Client: The target is a PqqD family protein from Alphaproteobacteria, possibly a single domain of it, with this sequence: MTAPSFAPDTRLTQTVGVVAAEMDGETVMMDIDKGVYFAITGTGSQIWAAMDSPATLEEIVAELRREFDTSDVEDLERTVAEFVDKLLSNGLVTAAN

The starting design is this 66-residue minibinder: QNIFFSKEERLKIIEILYNKGLKMIKSEGLSEEKLKKLEKLMKNPFAGFIMLMMNFKPKKKKKKKQ

The predicted pose of the binder on its target:
């Protein structure tokens, strides 16, 4: 596994040109500029929502530890970072340092 | 996978996204180019979604008993 494409102190926020709708605990989004739809399911919706305001990986992980039972996740920070990296690579979040 | 929406749910989602997209475009100065992009998205609402998934165990909820 390679390191994520962002530093731990990078502030991450939802991309301005992406709009989202939630239904039945899932989030459907579209990027108007790119012309693409996305769907986020499960706990991933909470990770996306945590970046409604700029947040660091540490802050996102802390929120998840408060909201979910993560006791059996071997490396929560890495697991969350990999998901956030997918959001970054798809243009759903951006770095706002 | 629990993201298979019914036809009615898909239409409702598309309506919500359209309304939000239109509001955003209006707040940016009502760009004709962005309007065309939005209309193109609405033309193909059943194009595939890029799927992103992650799940953690929920915390147990206290059951009320009284």
């Amino acid at each position: 596994m390679t390191a994520p494409s962002f530093a731990p102190d990078t502030r991450l926020t939802q991309t301005v040109g992406v709009v989202a709708a939630e239904m039945d605990g899932e989030t459907v989004m579209m990027d108007i500029d790119k012309g693409v739809y996305f769907a986020i399911t499960g706990t991933g919706s909470q990770i996306w929502a945590a970046m409604d305001s700029p947040a660091t990986l540490e802050e996102i992980v802390a929120e998840l530890r408060r909201e979910f039972d993560t006791s059996d996740v071997e490396d929560l920070e890495r697991t969350v970072a990999e998901f956030v990296d997918k959001l970054l690579s798809n243009g759903l979040v951006t770095a706002a340092n | 996978q629990n993201i298979f929406f019914s036809k009615e749910e898909r239409l409702k989602i598309i309506e919500i996204l359209y309304n939000k997209g239109l509001k955003m475009i209006k707040s940016e100065g009502l760009s004709e180019e962005k309007l065309k992009k939005l209309e193109k998205l609405m033309k193909n609402p059943f194009a595939g979604f890029i799927m992103l998934m992650m799940n953690f165990k929920p915390k147990k909820k206290k059951k009320k008993k009284q």

How does it sit?

Consultant: Every structure and binding effect here is computed, and nothing is measured. The binder's two helices lie across the target's strands, covering V19, M23, V28, M30 and Y37. A binder strand, I50 to M54, forms backbone hydrogen bonds along the target from Y37 to G44. The loop after it sets binder F56 among target F68, V73, L76 and V80. This design is the baseline until a variant improves on it.

Client: What does I25T+L41V do?

Consultant: It is disfavored by the calculation. Binder L41, in the second helix, fits against target M30, I32 and G35 to Y37. The shorter valine keeps the backbone hydrogen bond to Y37 but loses I32 and V36. In the first helix, T25 gives up a faint contact with target I32. Both replacements remove nonpolar surface, and either could be responsible.

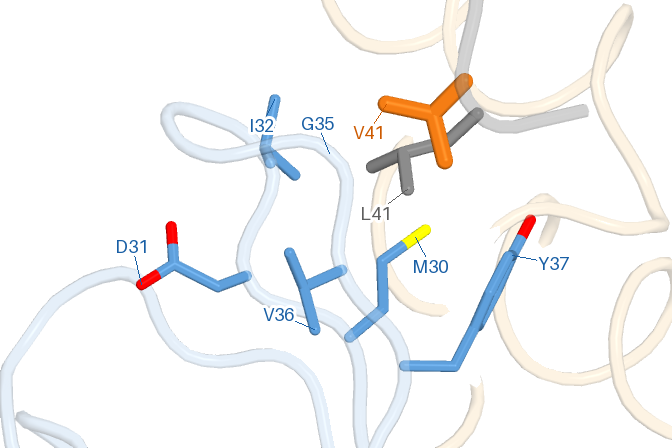
L41V beside target M30, I32 and Y37, with the old side chain gray, the new one orange and target residues blue. Throughout, dashed lines are the polar contacts of just the one model drawn; the text goes by what most predictions agree on, which may be fewer bonds.

Client: And L41M alone?

Consultant: The calculation sees little difference, so the baseline stays. Methionine reaches the same target residues as leucine and keeps the bond to Y37. A flexible nonpolar chain of similar size apparently fills this space equally well.

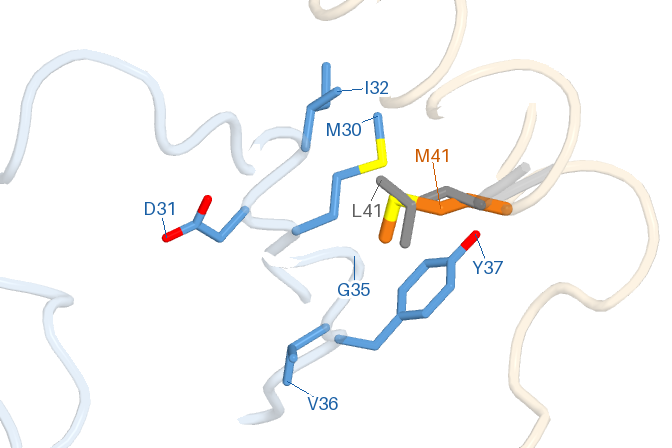
L41M with target M30, I32, V36 and Y37.

Client: How about L52A+F56H?

Consultant: The pair is neither favored nor disfavored. In the binder's strand, alanine loses leucine's contacts with target I40 and F83, and its backbone bonds to A39 and T41. In the loop, histidine leaves most of phenylalanine's nonpolar pocket, keeping target V73 and hydrogen-bonding to D72. Binder K59 gains a backbone bond to target D69, but the contacts don't really explain why so much loss is tolerated.

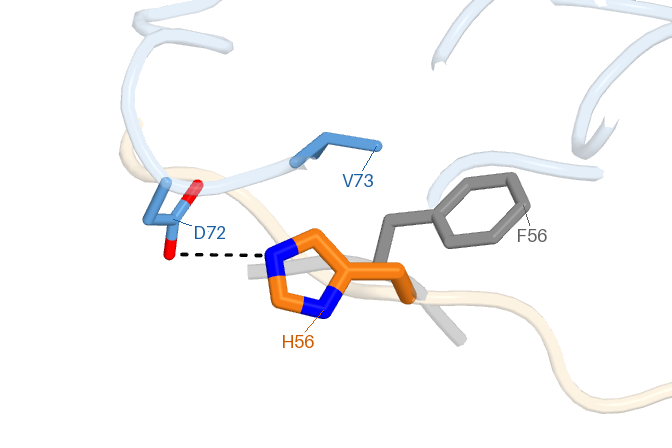
F56H near target D72 and V73, with the old binder laid onto the new pose.

Client: What about F49E+F56M?

Consultant: The prediction is again about level. Binder F49, just before the strand, covers target V28 and Y37 to A39, whereas glutamate only grazes Y37 and A39. M56 retains target T43 and L76 from a broader set of contacts. Neither aromatic ring seems indispensable.

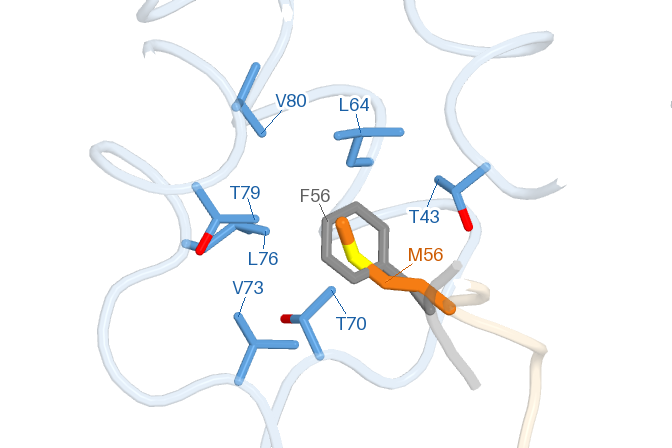
F56M among target T43, V73, L76 and V80.

Client: What happens with Q1S+M54L?

Consultant: This variant is favored by the calculation and becomes the baseline. Neither residue at the binder's first position holds a steady contact. In the strand, L54 keeps methionine's backbone bonds to target T43 and G44 and its contact with F83, but loses I47 and T79. Binder F56 gains target L64. The less flexible leucine may settle the strand, though the two replacements can't be separated.

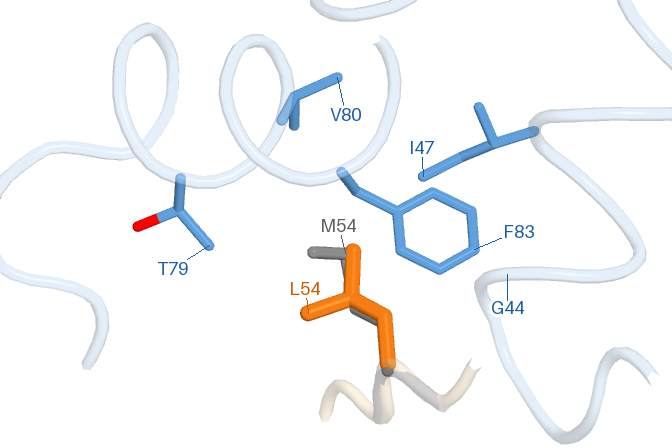
M54L near target G44, I47, T79 and F83.

Client: Does N55D change anything?

Consultant: The calculation is essentially indifferent. In the loop after the binder's strand, asparagine only brushes target G42 and T43, and aspartate does likewise while also skimming T41. The new charge finds no partner.

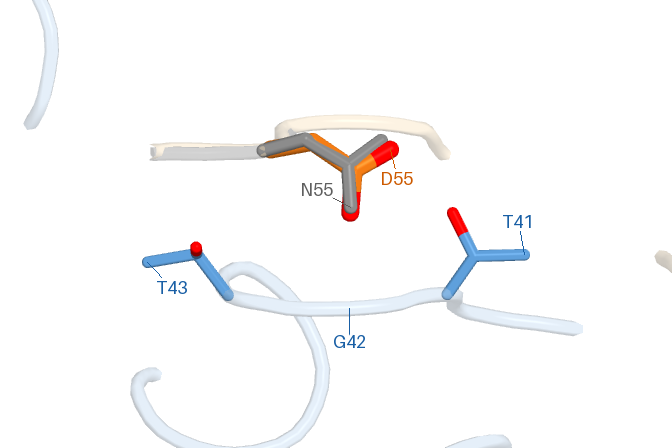
N55D alongside target T41, G42 and T43.

Client: And N2I+E9Q?

Consultant: The calculation favors it, and both replacements join the baseline. Binder E9, in the first helix, rests on target M23 close to the similarly charged D24. Glutamine keeps M23 and hydrogen-bonds to D24. Near the binder's N-terminus, I2 grazes target E26 just as asparagine does. Trading repulsion for a hydrogen bond is the likely reason, although Q9 isn't tested alone.

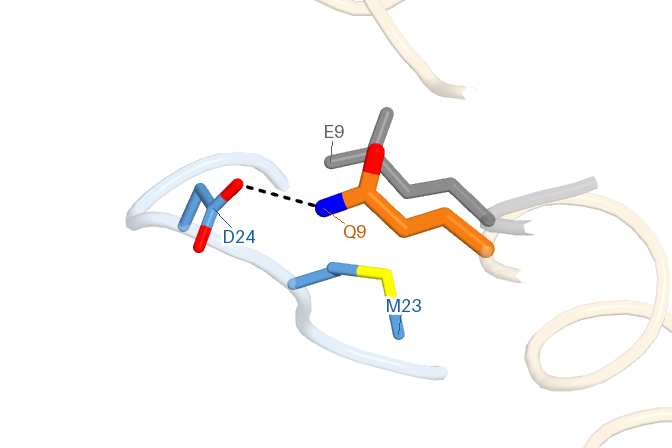
E9Q next to target M23 and D24.

Client: How does P45L fare?

Consultant: It is disfavored. In the loop after the binder's second helix, leucine turns proline's glancing contact with target Y37 into a firm one. However, binder L17 loses Y37 and binder I50 loses target V36. Proline restricts the backbone, so it may be holding this loop in a useful shape.

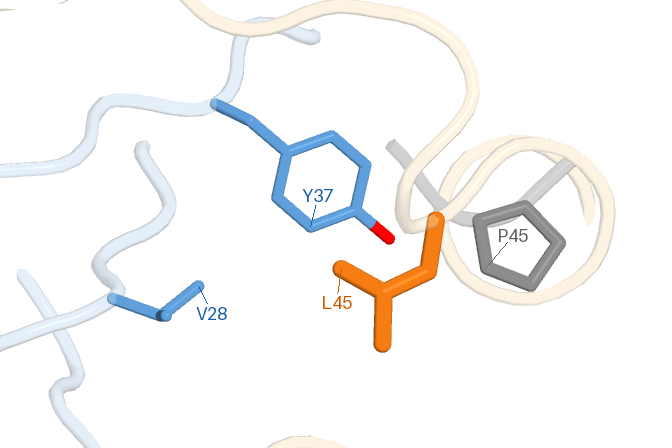
P45L near target V28 and Y37.

Client: What about S1R+F46Y?

Consultant: The calculation disfavors this pair. Binder F46, in that same loop, lies against target V28, while tyrosine makes no lasting contact. R1 also loses serine's light touch on target E26, despite its opposite charge. The added hydroxyl may suit a nonpolar site poorly, but arginine could share the blame.

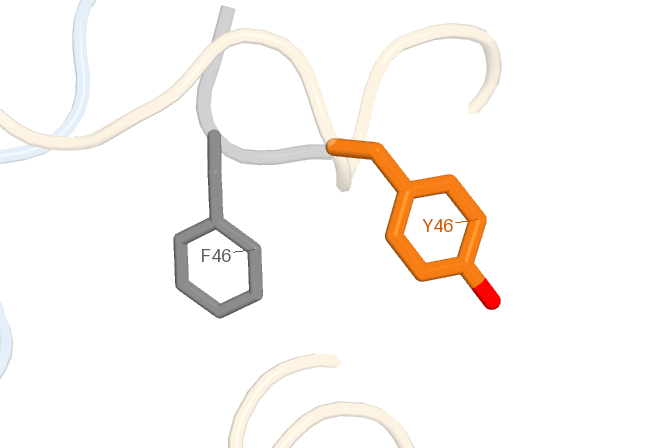
F46Y, with the old binder laid onto the new pose and no target residue close enough to draw.

Client: And N44K?

Consultant: It comes out about even with the baseline. This binder loop residue scarcely reaches target Y37 as asparagine and has no steady partner as lysine. Contacts elsewhere come and go without a net predicted effect.

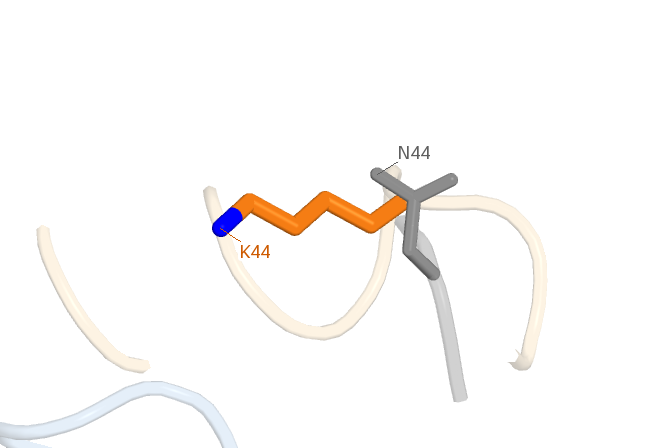
N44K, with the old binder laid onto the new pose and no target residue near enough to show.

Client: What does L41Y+L52F give?

Consultant: A variant disfavored by the calculation. In the binder's strand, F52 extends leucine's reach to target F38, K86, L87, N90 and L92. In the second helix, though, Y41 loses target M30 and I32, keeping only G35 and the backbone bond to Y37. Binder L17 loses M30 too. A poor fit at 41 may outweigh the extra contacts at 52.

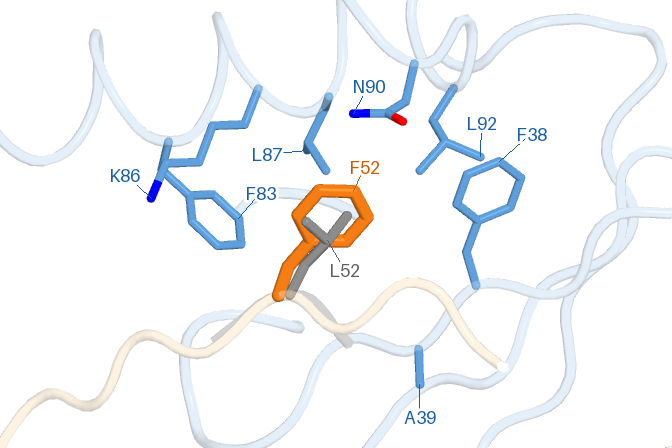
L52F among target F38, F83, K86, L87, N90 and L92.

Client: How about F49M?

Consultant: This replacement is favored and carried into the baseline. Methionine covers the same target residues as the baseline's phenylalanine, Y37, F38 and A39. Elsewhere, binder F5 gains target D24 and binder L17 gains target V28. Perhaps the flexible chain lets neighboring parts of the binder settle closer.

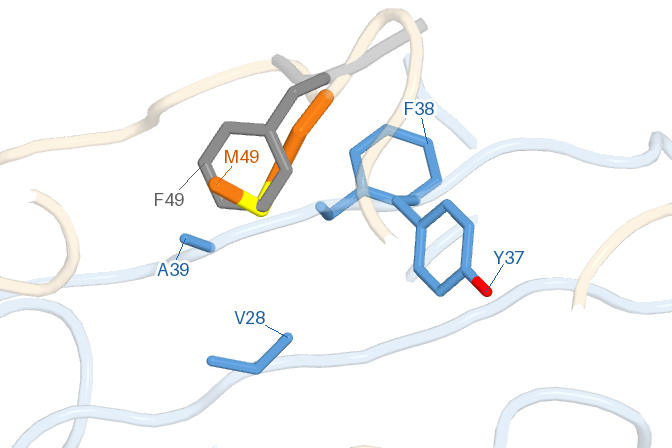
F49M against target V28, Y37, F38 and A39.

Client: And K20M?

Consultant: The calculation strongly disfavors it. Binder K20, in the first helix, lies along target V19 and hydrogen-bonds to the backbone of A20. Methionine touches more, adding target A21, M29 and M30, but its side chain cannot donate that bond. Binder S1 and I2 also lose the backbone bonds to target E26 that they have in this baseline. The lysine probably fixes the helix's position in a way extra nonpolar contact cannot.

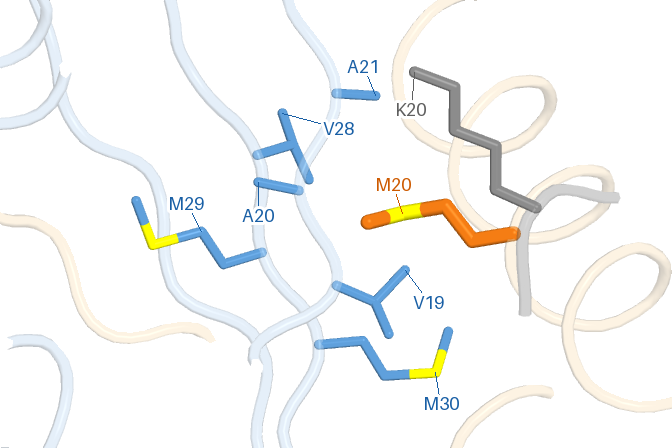
K20M near target V19, A20, A21 and M30, with the old binder laid onto the new pose.

Client: What happens with L41W+M51Y?

Consultant: It is heavily disfavored. Tryptophan keeps target M30 and G35, reaches target K34 and bonds to the backbone of I32, but loses leucine's contact and backbone bond with Y37. Binder L17 loses target V28 and M30. In the strand, Y51 touches target A39 just as methionine does. Crowding by tryptophan seems the likelier cause, though it isn't isolated.

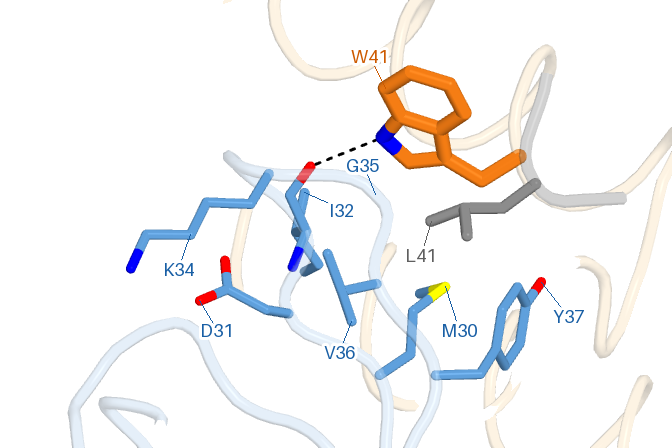
L41W beside target M30, I32, K34, G35 and Y37.

Client: What about I25W+I50F?

Consultant: The calculation favors neither it nor the baseline. Binder W25 has no steady contact, where isoleucine only skims target I32. In the strand, F50 trades target V36 for N90 while keeping F38 and the backbone bonds to Y37 and A39. With that pairing intact, a larger side chain seems acceptable.

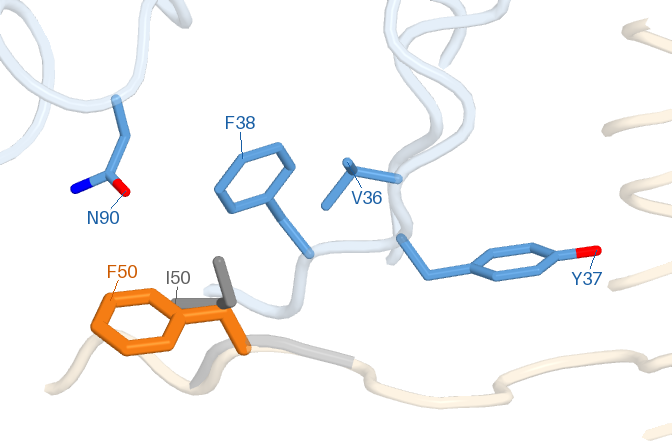
I50F with target V36, Y37, F38 and N90.

Client: And F46V?

Consultant: That is disfavored by a wide margin. In this baseline, the binder's loop residue F46 spans target V28 and Y37, and valine holds neither. Binder S1 also loses its bond to target E26. Given the tyrosine variant too, the site appears to want a ring that is both large and nonpolar.

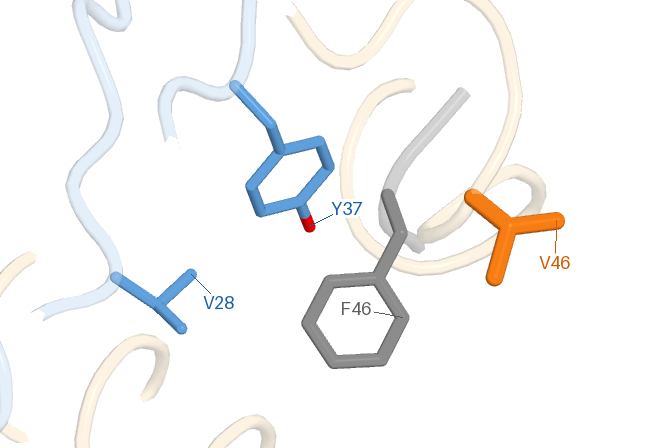
F46V near target V28 and Y37.

Client: How does S1E+M24S do?

Consultant: The calculation disfavors it. Binder M24, in the first helix, covers target G17, V19 and I32, while the small, polar serine only grazes V19. E1 loses the backbone bond to target E26 and puts a negative charge near an acidic stretch. Either change could be costly.

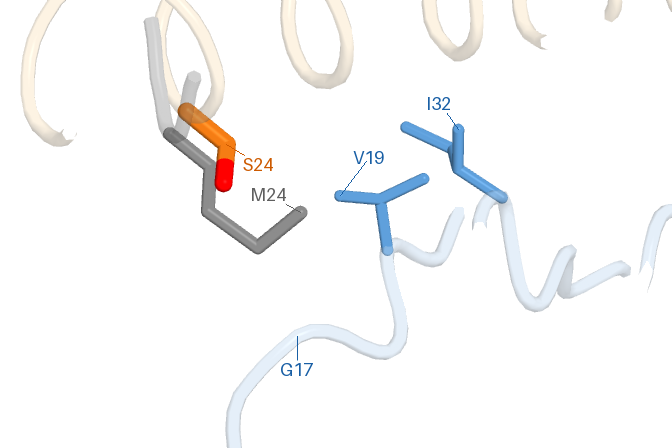
M24S with target G17, V19 and I32.

Client: What about L38D?

Consultant: It is sharply disfavored. Binder L38, in the second helix, rests against target M30. With aspartate, the prediction yields no reliable arrangement of the complex, so new contacts can't be described. Burying a charge against methionine is probably expensive, and aspartate may also weaken the helix.

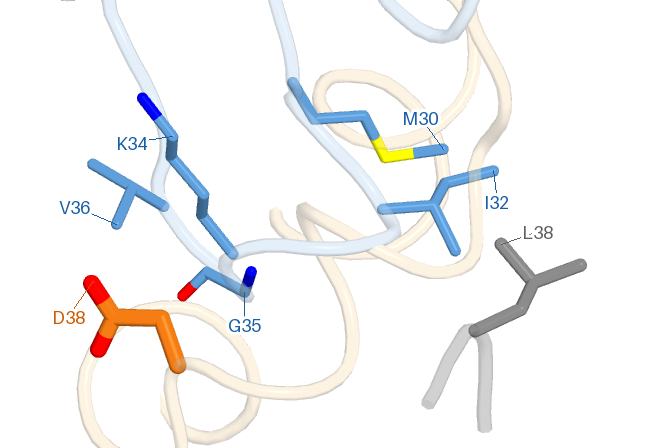
L38D near target M30, I32 and V36, with the variant laid onto the earlier design's pose.

Client: And L41D+N44D?

Consultant: This pair is disfavored by the calculation. Binder D41 keeps target M30, G35 and the backbone bond to Y37, but loses leucine's nonpolar contacts with I32 and Y37. In the loop, D44 loses asparagine's slight contact with target Y37. Since 44 tolerates lysine, the charge at 41 is the likelier problem, though this remains an inference.

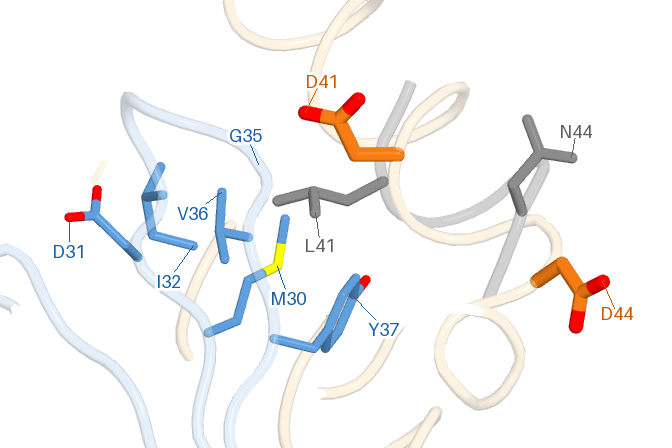
L41D+N44D near target M30, I32, G35 and Y37.

Client: Which design is best overall?

Consultant: The one carrying Q1S+N2I+E9Q+F49M+M54L. The calculation strongly favors it over the start and predicts its interface with confidence. Its sequence is: SIIFFSKEQRLKIIEILYNKGLKMIKSEGLSEEKLKKLEKLMKNPFAGMIMLMLNFKPKKKKKKKQ

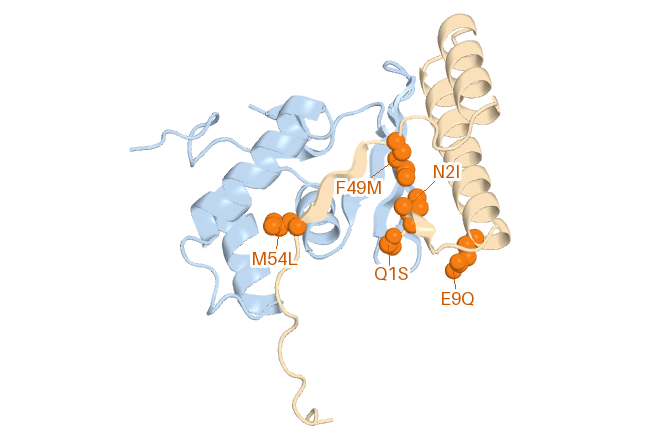
The final complex, with the target pale blue, the binder pale orange and side chains that differ from the start as orange spheres.

Client: So what does this target want from a binder?

Consultant: The predictions favor nonpolar cover over target V19, V28, M30, I32 and Y37, along with backbone pairing from Y37 to G44. On the binder, the clearest preferences are leucine at 38, phenylalanine at 46, and a lysine at 20 that bonds to the backbone of target A20. Position 41 suits leucine or methionine, while every variant with a smaller, aromatic or charged residue there is disfavored, always alongside a second replacement.

The calculation also prefers proline at binder position 45 and methionine at 49. With less certainty, it supports methionine at 24, leucine at 54 and neutral glutamine at 9, facing target D24. Positions 44, 50, 52, 55 and 56 appear more forgiving.

The predictions argue against putting charge on the patch around target M30, shrinking binder F46, or giving up the hydrogen bond from binder K20 for more nonpolar contact.